# Redesigning an antibody against an AraC-type domain

The target is a protein containing an AraC-type arabinose-binding/dimerisation domain. The site addressed here is a patch of strands and loops beside a helical segment, and the binder is an antibody Fv.

Target sequence: MWQGGASMTEAETPPGAAGAPVPRVLGNTESIVAGDSTAAGALWRLSEPGRQLDANLIRVPPGARIDTHTEPDLDVLLLVVAGDGTLATEADPQPLAPGSLVWLPHGSARGLIAGDGGLSYVTVHRRRPGMRIGSRPSTGT

Starting design: VH: QVQLVQSGAEVKKPGASVKVSCKAFGYNFLRFLLHWVRQAPGQGLEWVGWINPGSGDTRYAQKFQGRVTMTRDTSISTAYMELSRLRSDDTAVYYCARPAAPGYGGNRAYWGQGTMVTVSS VL: DIQMTQSPSSVSASVGDRVTIACQASQSVTFLLNWYQQRPGKAPQLLIYKATNLASGVPSRFSGSGSGTDFTLTINSLQPEDFATYYCQQKFSLPYTFGGGTKLEIK

Co-folded model of the target and the binder:
Amino acid sequence: MWQGGASMTEAETPPGAAGAPVPRVLGNTESIVAGDSTAAGALWRLSEPGRQLDANLIRVPPGARIDTHTEPDLDVLLLVVAGDGTLATEADPQPLAPGSLVWLPHGSARGLIAGDGGLSYVTVHRRRPGMRIGSRPSTGT
Amino acid sequence: QVQLVQSGAEVKKPGASVKVSCKAFGYNFLRFLLHWVRQAPGQGLEWVGWINPGSGDTRYAQKFQGRVTMTRDTSISTAYMELSRLRSDDTAVYYCARPAAPGYGGNRAYWGQGTMVTVSS
Amino acid sequence: DIQMTQSPSSVSASVGDRVTIACQASQSVTFLLNWYQQRPGKAPQLLIYKATNLASGVPSRFSGSGSGTDFTLTINSLQPEDFATYYCQQKFSLPYTFGGGTKLEIK
């Protein structure tokens, strides 16, 4: 299962440097999802230098799935933006539709099953800073 | 409007093969699975398999595995189902269907008109 | 394979009646159950998906209920155009098996 590739971009500018950070619109999920209908996997990734979060827009094609797996270190928030599917868990499966907000706590077992028209969603999780800023991850996991 | 148009009726002898076509109109052929379902005369519905027209991936009911091949030609938005080593109990109407796709194109399914395949000894 | 058993196999009813059709799976299919209507000489049409959701264009007199192994299609206030055979189908595991059908005839 692909949760997204972190950029190798180092933190560039400490707070207080010239050129204050400026919010900007990064895109539109409806437009991105409406693009190449054969595309699969990450359609868009957050790639901003110095970011504290990673985010991915993922498409699972019709008839495909992401096998059940566990993410031991990261809590993941998942927002369904198009299509339909099923969240597979150790408990009862749960239906997914556009607008579904899904909490995927670290250590949980989960999978995703795309419906007959596919499933597209955004994931958001913290960036793994322990490998980049000279220190161990704060959780030690 | 969405429409699935199938090839015409076929009469075959036991042991032959048949290839049924299903041409899609009015929607993005590559975005949705296409299912094949058959119905013997006076009988119920039986799922044969599906094809993902975008990837070419297929899944078949086990009873047809080894005898059925589903393909597509993306340039003309057409799916095909070929069934080999025909026997009399393959006599049926064969349907293609685009299932409902909530969240993409509404909650409606579409079926072809059906293709009668008669296998007579 | 998951076997889907429908009952009754046929039913006669009058316009305006309430009709209930049952579908039972040999093992749990969770909520992954569709209902179809097939009028004589026509292709099937989707009525209900995921056990309870009306397909687009389906009149509100149709409803679906159930989960797991036991499912019900209900038609309130039967209309002349409801003469048809009704099928359930599980979409939980391959092959996506159908029930044997319930033929609804008007008196």

H: and L: mark the antibody's heavy and light chains, each numbered sequentially; residues without a prefix belong to the target. All structures are computer models, and the effects on binding are predicted from them rather than measured.

At the start, L:K50 and L:K91 form salt bridges with D84 and D116, respectively, while H:L33 lies against P62, G63 and D116. Each step modifies the baseline, the best design so far.

## 1. H:F32->Y/L:T30->W/L:F92->L

Incorporating these replacements is predicted to boost affinity, and all three enter the baseline. In CDR-L1, L:T30 reaches only P93, whereas the broad indole of L:W30 covers T86, A88, P93 and I113, plausibly burying more nonpolar surface. Its neighbour L:F31 also gains contact with P93.

In CDR-L3, L:F92 has no stable partner, but L:L92 hydrogen-bonds to R65 through its backbone. H:Y32 rests on G117 just as phenylalanine does. This step alone cannot divide the credit.

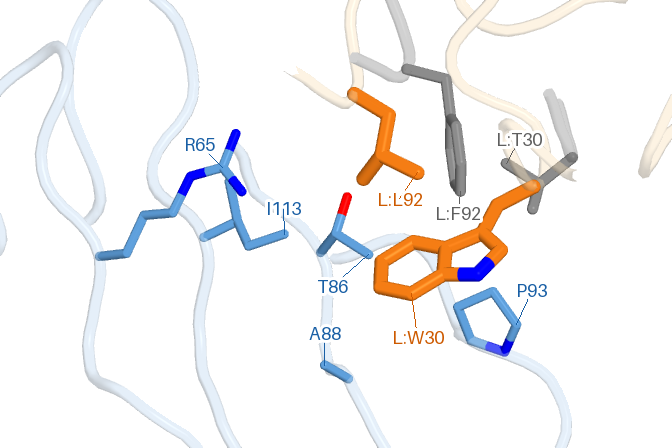
L:T30->W/L:F92->L beside R65, T86, A88, P93 and I113, with old side chains gray, new ones orange and target residues blue. The close-ups each come from a single predicted structure, whose polar contacts are dashed; the text follows the consensus of the predictions, so the two can differ.

## 2. H:G54->Y

Following this replacement, predicted binding is greatly reduced, so the baseline stands. The CDR-H2 glycine only grazes T38, and with tyrosine the antibody cannot be placed reliably. A bulky ring may not fit, or the loop may need glycine's backbone freedom.

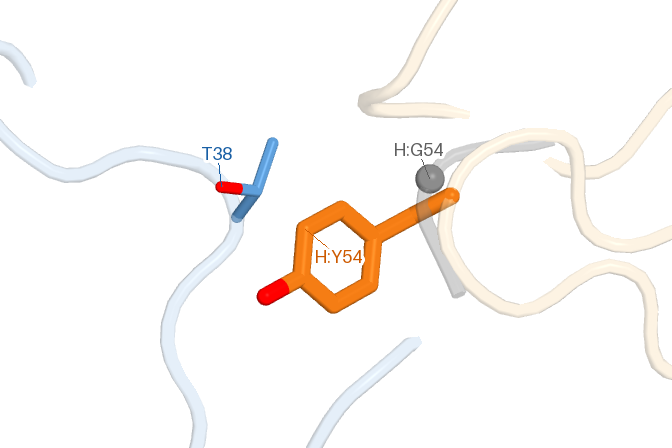
H:G54->Y near target T38.

## 3. H:N52->V/H:P102->G/L:K91->R

Introduce this trio and what you get is a steep decline in predicted binding; none is kept. In the baseline, H:N52 hydrogen-bonds to the P62 backbone, H:P102 leans on D84, and L:K91 pairs with D116.

The variant yields no dependable complex, so any explanation is tentative. Valine lacks a hydrogen-bonding side chain, glycine may loosen CDR-H3, and arginine presents its charge in a different shape.

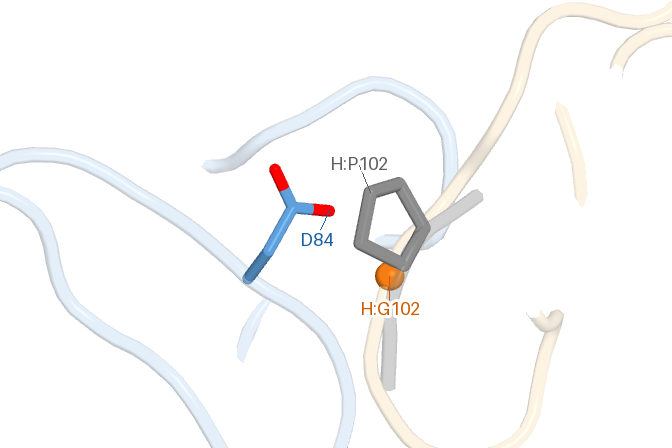
H:P102->G near target D84.

## 4. L:S93->N

The computed consequence of L:S93->N is strengthened binding, and it joins the baseline. Serine at this CDR-L3 position makes no lasting contact, while asparagine just reaches R65. A longer polar side chain may suit the arginine's surroundings, although so light a touch hardly explains the gain.

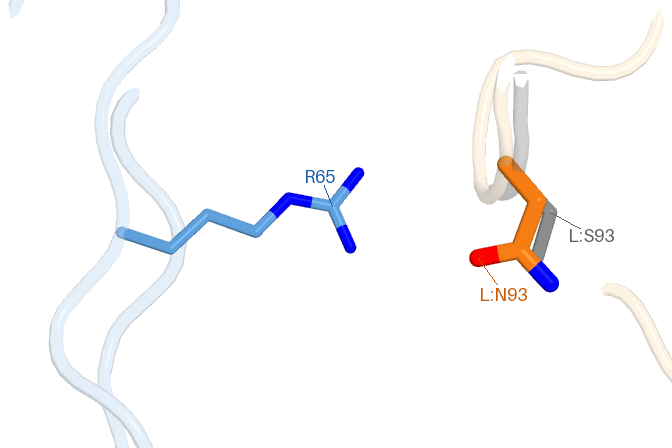
L:S93->N beside target R65.

## 5. H:N52->F/H:R59->T

Incorporating this CDR-H2 pair is expected to reduce affinity, leaving the baseline unchanged. H:F52 lies against P62 but cannot make asparagine's hydrogen bond to its backbone. Neither H:R59 nor H:T59 steadily engages the target.

Elsewhere, H:Y32 loses G117 and H:L33 loses G63. H:R31 gains a hydrogen bond to the A34 backbone and escapes the like charge of target R59, apparently without compensating. The missing bond to P62 is a likely cause, but it is not isolated.

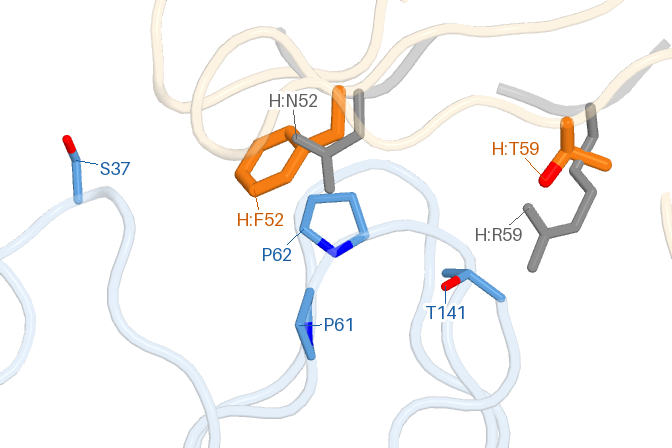
H:N52->F/H:R59->T with target S37, P61, P62 and T141.

## 6. H:L33->F/H:N52->D/L:N93->H

Following these replacements, modelled binding is sharply reduced, and all are discarded. The antibody shifts on the target. H:F33 contacts R59, P61, P62, G117 and G118, giving up leucine's contacts with G63 and D116, including the backbone hydrogen bond to D116. H:D52 trades the bond to P62 for a salt bridge with target R59, and L:H93 hydrogen-bonds to R65.

Among other changes, H:W50 gains P62, while H:N28 loses S37 and H:Y32 loses G117. Attractive new contacts, it seems, need not repay the disruption of an existing arrangement.

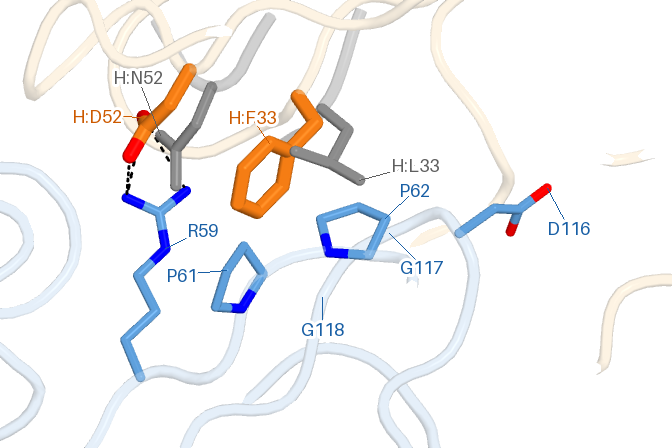
H:L33->F/H:N52->D with target R59, P61, P62 and D116 to G118, the old binder laid onto the new pose.

## 7. H:G54->N

Introduce H:G54->N and the prediction is a decline in binding, so glycine stays. Where glycine brushes T38, asparagine hydrogen-bonds to the S37 backbone, but H:N28 loses its own bond to S37. Together with step 2, this suggests that the position favors glycine's small size or flexibility.

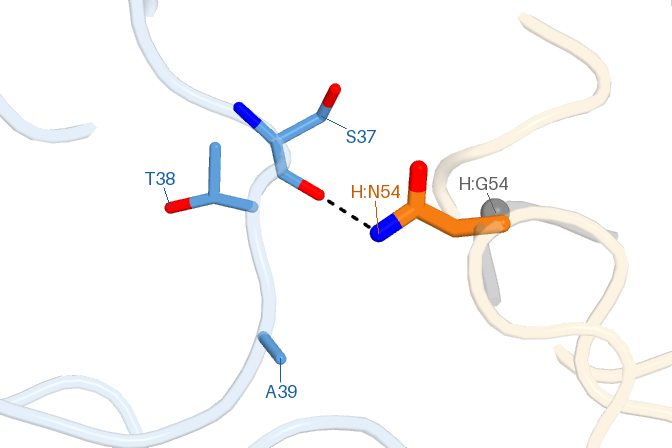
H:G54->N beside target S37, T38 and A39.

## 8. L:F31->H

The predicted consequence of L:F31->H is severely weakened binding, and phenylalanine is retained. Its ring spans T86, P93, Q94 and P95; histidine keeps all but Q94. The smaller, more polar ring is probably a poorer match for this proline-rich surface.

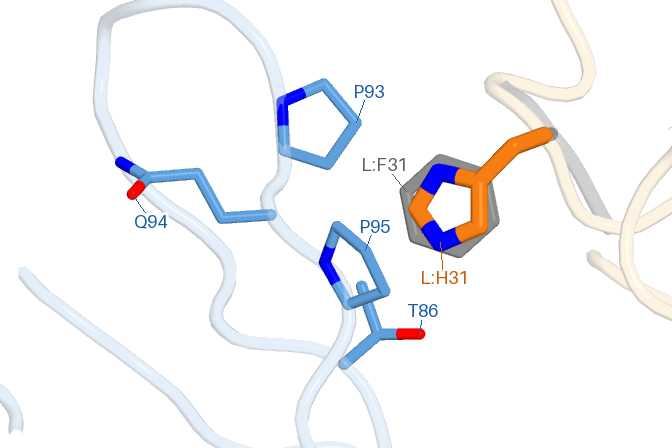
L:F31->H against target T86, P93, Q94 and P95.

## 9. L:L92->F

Incorporating this reversal is predicted to reduce affinity greatly, so leucine remains. Both residues make the backbone hydrogen bond to R65 here, so that contact does not explain the difference. The rigid ring may be harder to accommodate. Because it is tested alone, the reversal supports a role for leucine in the gain at step 1.

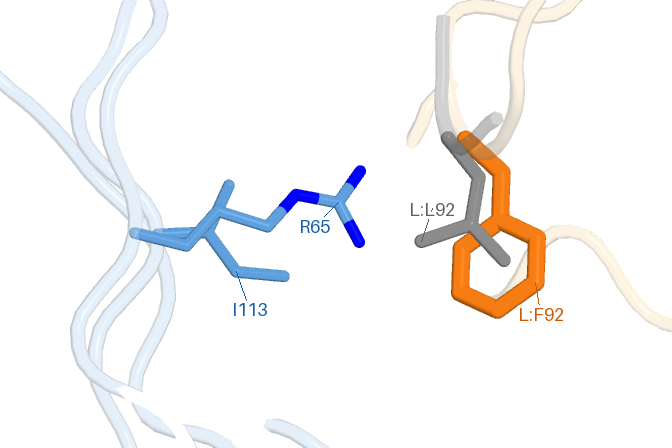
L:L92->F with target R65 and I113.

## 10. H:Y32->N/H:L33->H/H:W50->N

Following this set, computed binding is far weaker, and the baseline holds. The existing side chains cover the target's loops: H:Y32 at G117, H:L33 at P62, G63 and D116, and H:W50 at G63. With more polar replacements, no trustworthy binding orientation emerges. Lost hydrophobic packing is a reasonable inference, though no single replacement can be blamed.

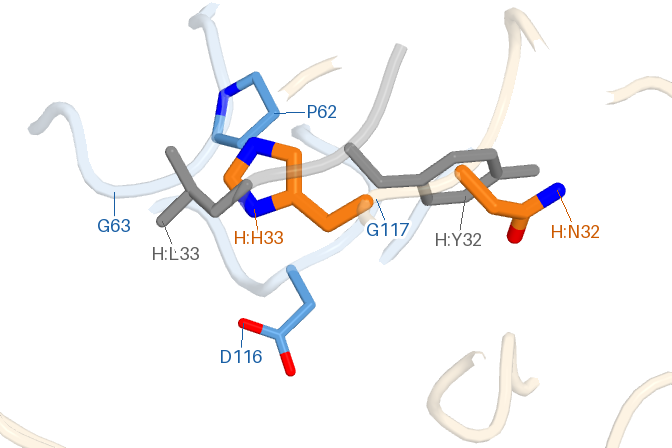
H:Y32->N/H:L33->H with target P62, G63, D116 and G117.

## 11. H:Y32->S

Introduce H:Y32->S and you get essentially no shift in predicted binding; the baseline keeps tyrosine. Serine exchanges packing against G117 for a hydrogen bond to the D116 backbone, and H:R31 gains one to the A34 backbone. These changes may balance, suggesting that an aromatic ring is optional here.

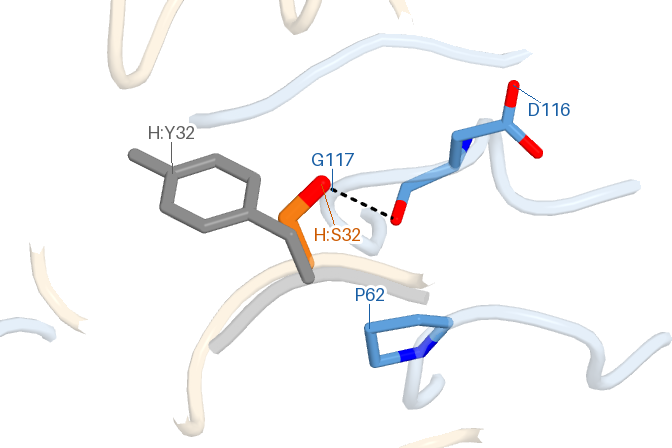
H:Y32->S near target P62, D116 and G117.

## 12. H:N28->D

The expected consequence of H:N28->D is roughly preserved binding, and it is not carried forward. Both side chains hydrogen-bond to S37, and H:R31 adds a bond to the G35 backbone. This CDR-H1 position seems to accept a small polar partner, whether neutral or acidic.

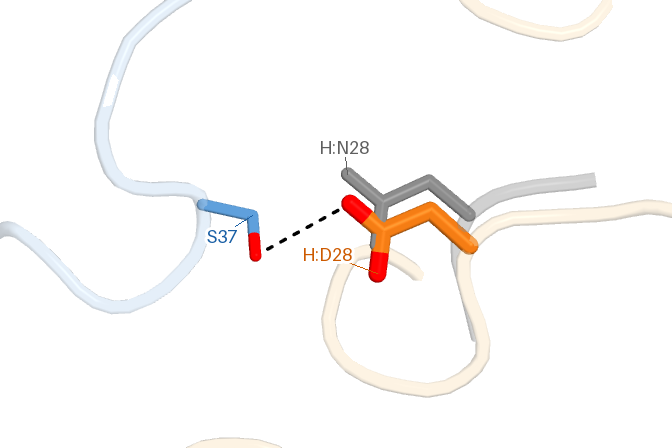
H:N28->D beside target S37.

## 13. H:L33->S/H:W50->Q/H:P102->K

Incorporating these replacements is predicted to cut affinity sharply, and none is adopted. The modelled complex is too uncertain to assign contacts. Serine and glutamine remove nonpolar bulk from around P62 and G63, which may weaken packing as proposed in step 10. Lysine might attract D84, but it replaces the rigid proline that rests there.

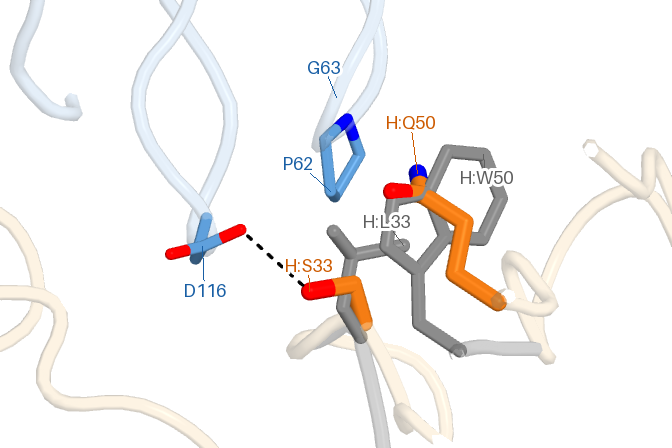
H:L33->S/H:W50->Q with target P62, G63 and D116.

## 14. H:P99->Y/L:L32->E

Following this pair, predicted binding is enhanced, and both enter the baseline. L:L32 only skims T86, whereas L:E32 hydrogen-bonds to it. In CDR-H3, H:P99 sits against D116, which H:Y99 scarcely reaches. H:G103 also loses its backbone hydrogen bond with G83, and H:Y104 loses G118.

The new bond to T86 is the visible gain, but neither replacement is tested alone, so the credit remains open.

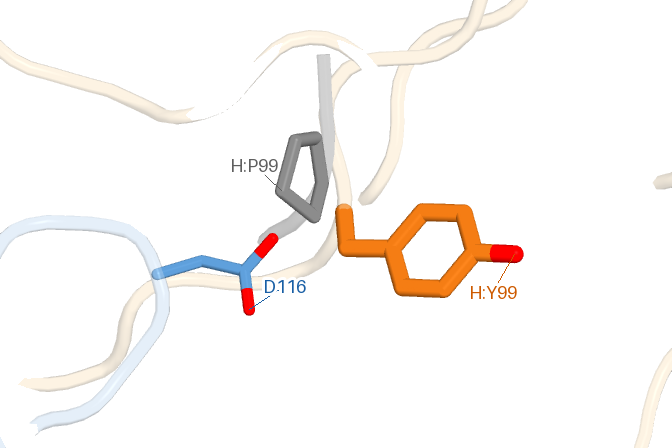
H:P99->Y near target D116.

## The final design

The best design combines H:F32->Y/H:P99->Y with L:T30->W/L:L32->E/L:F92->L/L:S93->N. It is predicted to bind far better than the start, through a confidently modelled interface.

Final sequence: VH: QVQLVQSGAEVKKPGASVKVSCKAFGYNFLRYLLHWVRQAPGQGLEWVGWINPGSGDTRYAQKFQGRVTMTRDTSISTAYMELSRLRSDDTAVYYCARYAAPGYGGNRAYWGQGTMVTVSS VL: DIQMTQSPSSVSASVGDRVTIACQASQSVWFELNWYQQRPGKAPQLLIYKATNLASGVPSRFSGSGSGTDFTLTINSLQPEDFATYYCQQKLNLPYTFGGGTKLEIK

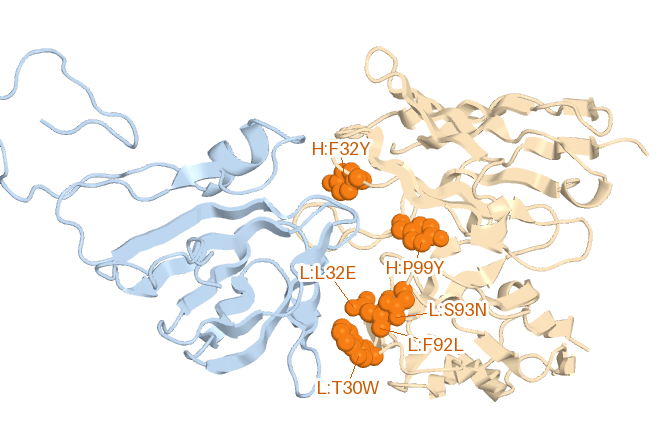
The whole final complex, with the target pale blue, the binder pale orange and side chains that differ from the start as orange spheres.

## What this target wants

On the light chain, the predictions favor large aromatics, L:W30 and L:F31, over the surface around T86 and P93. They prefer leucine at L:92 and asparagine at L:93, beside R65. L:E32 supplies a polar partner for T86, although it is favored only as tested with H:Y99. The lysine salt bridges to D84 and D116 persist, but are never probed alone.

On the heavy chain, the predictions favor keeping hydrophobic H:L33 and H:W50 against the P62–G63 loop, H:N52 bonded to its backbone, and H:P102 against D84, all on evidence from combined replacements. H:28 tolerates aspartate, and H:32 tolerates serine.

They argue against tyrosine or asparagine in place of H:G54, histidine at L:31, phenylalanine at L:92, and making H:L33 and H:W50 polar together.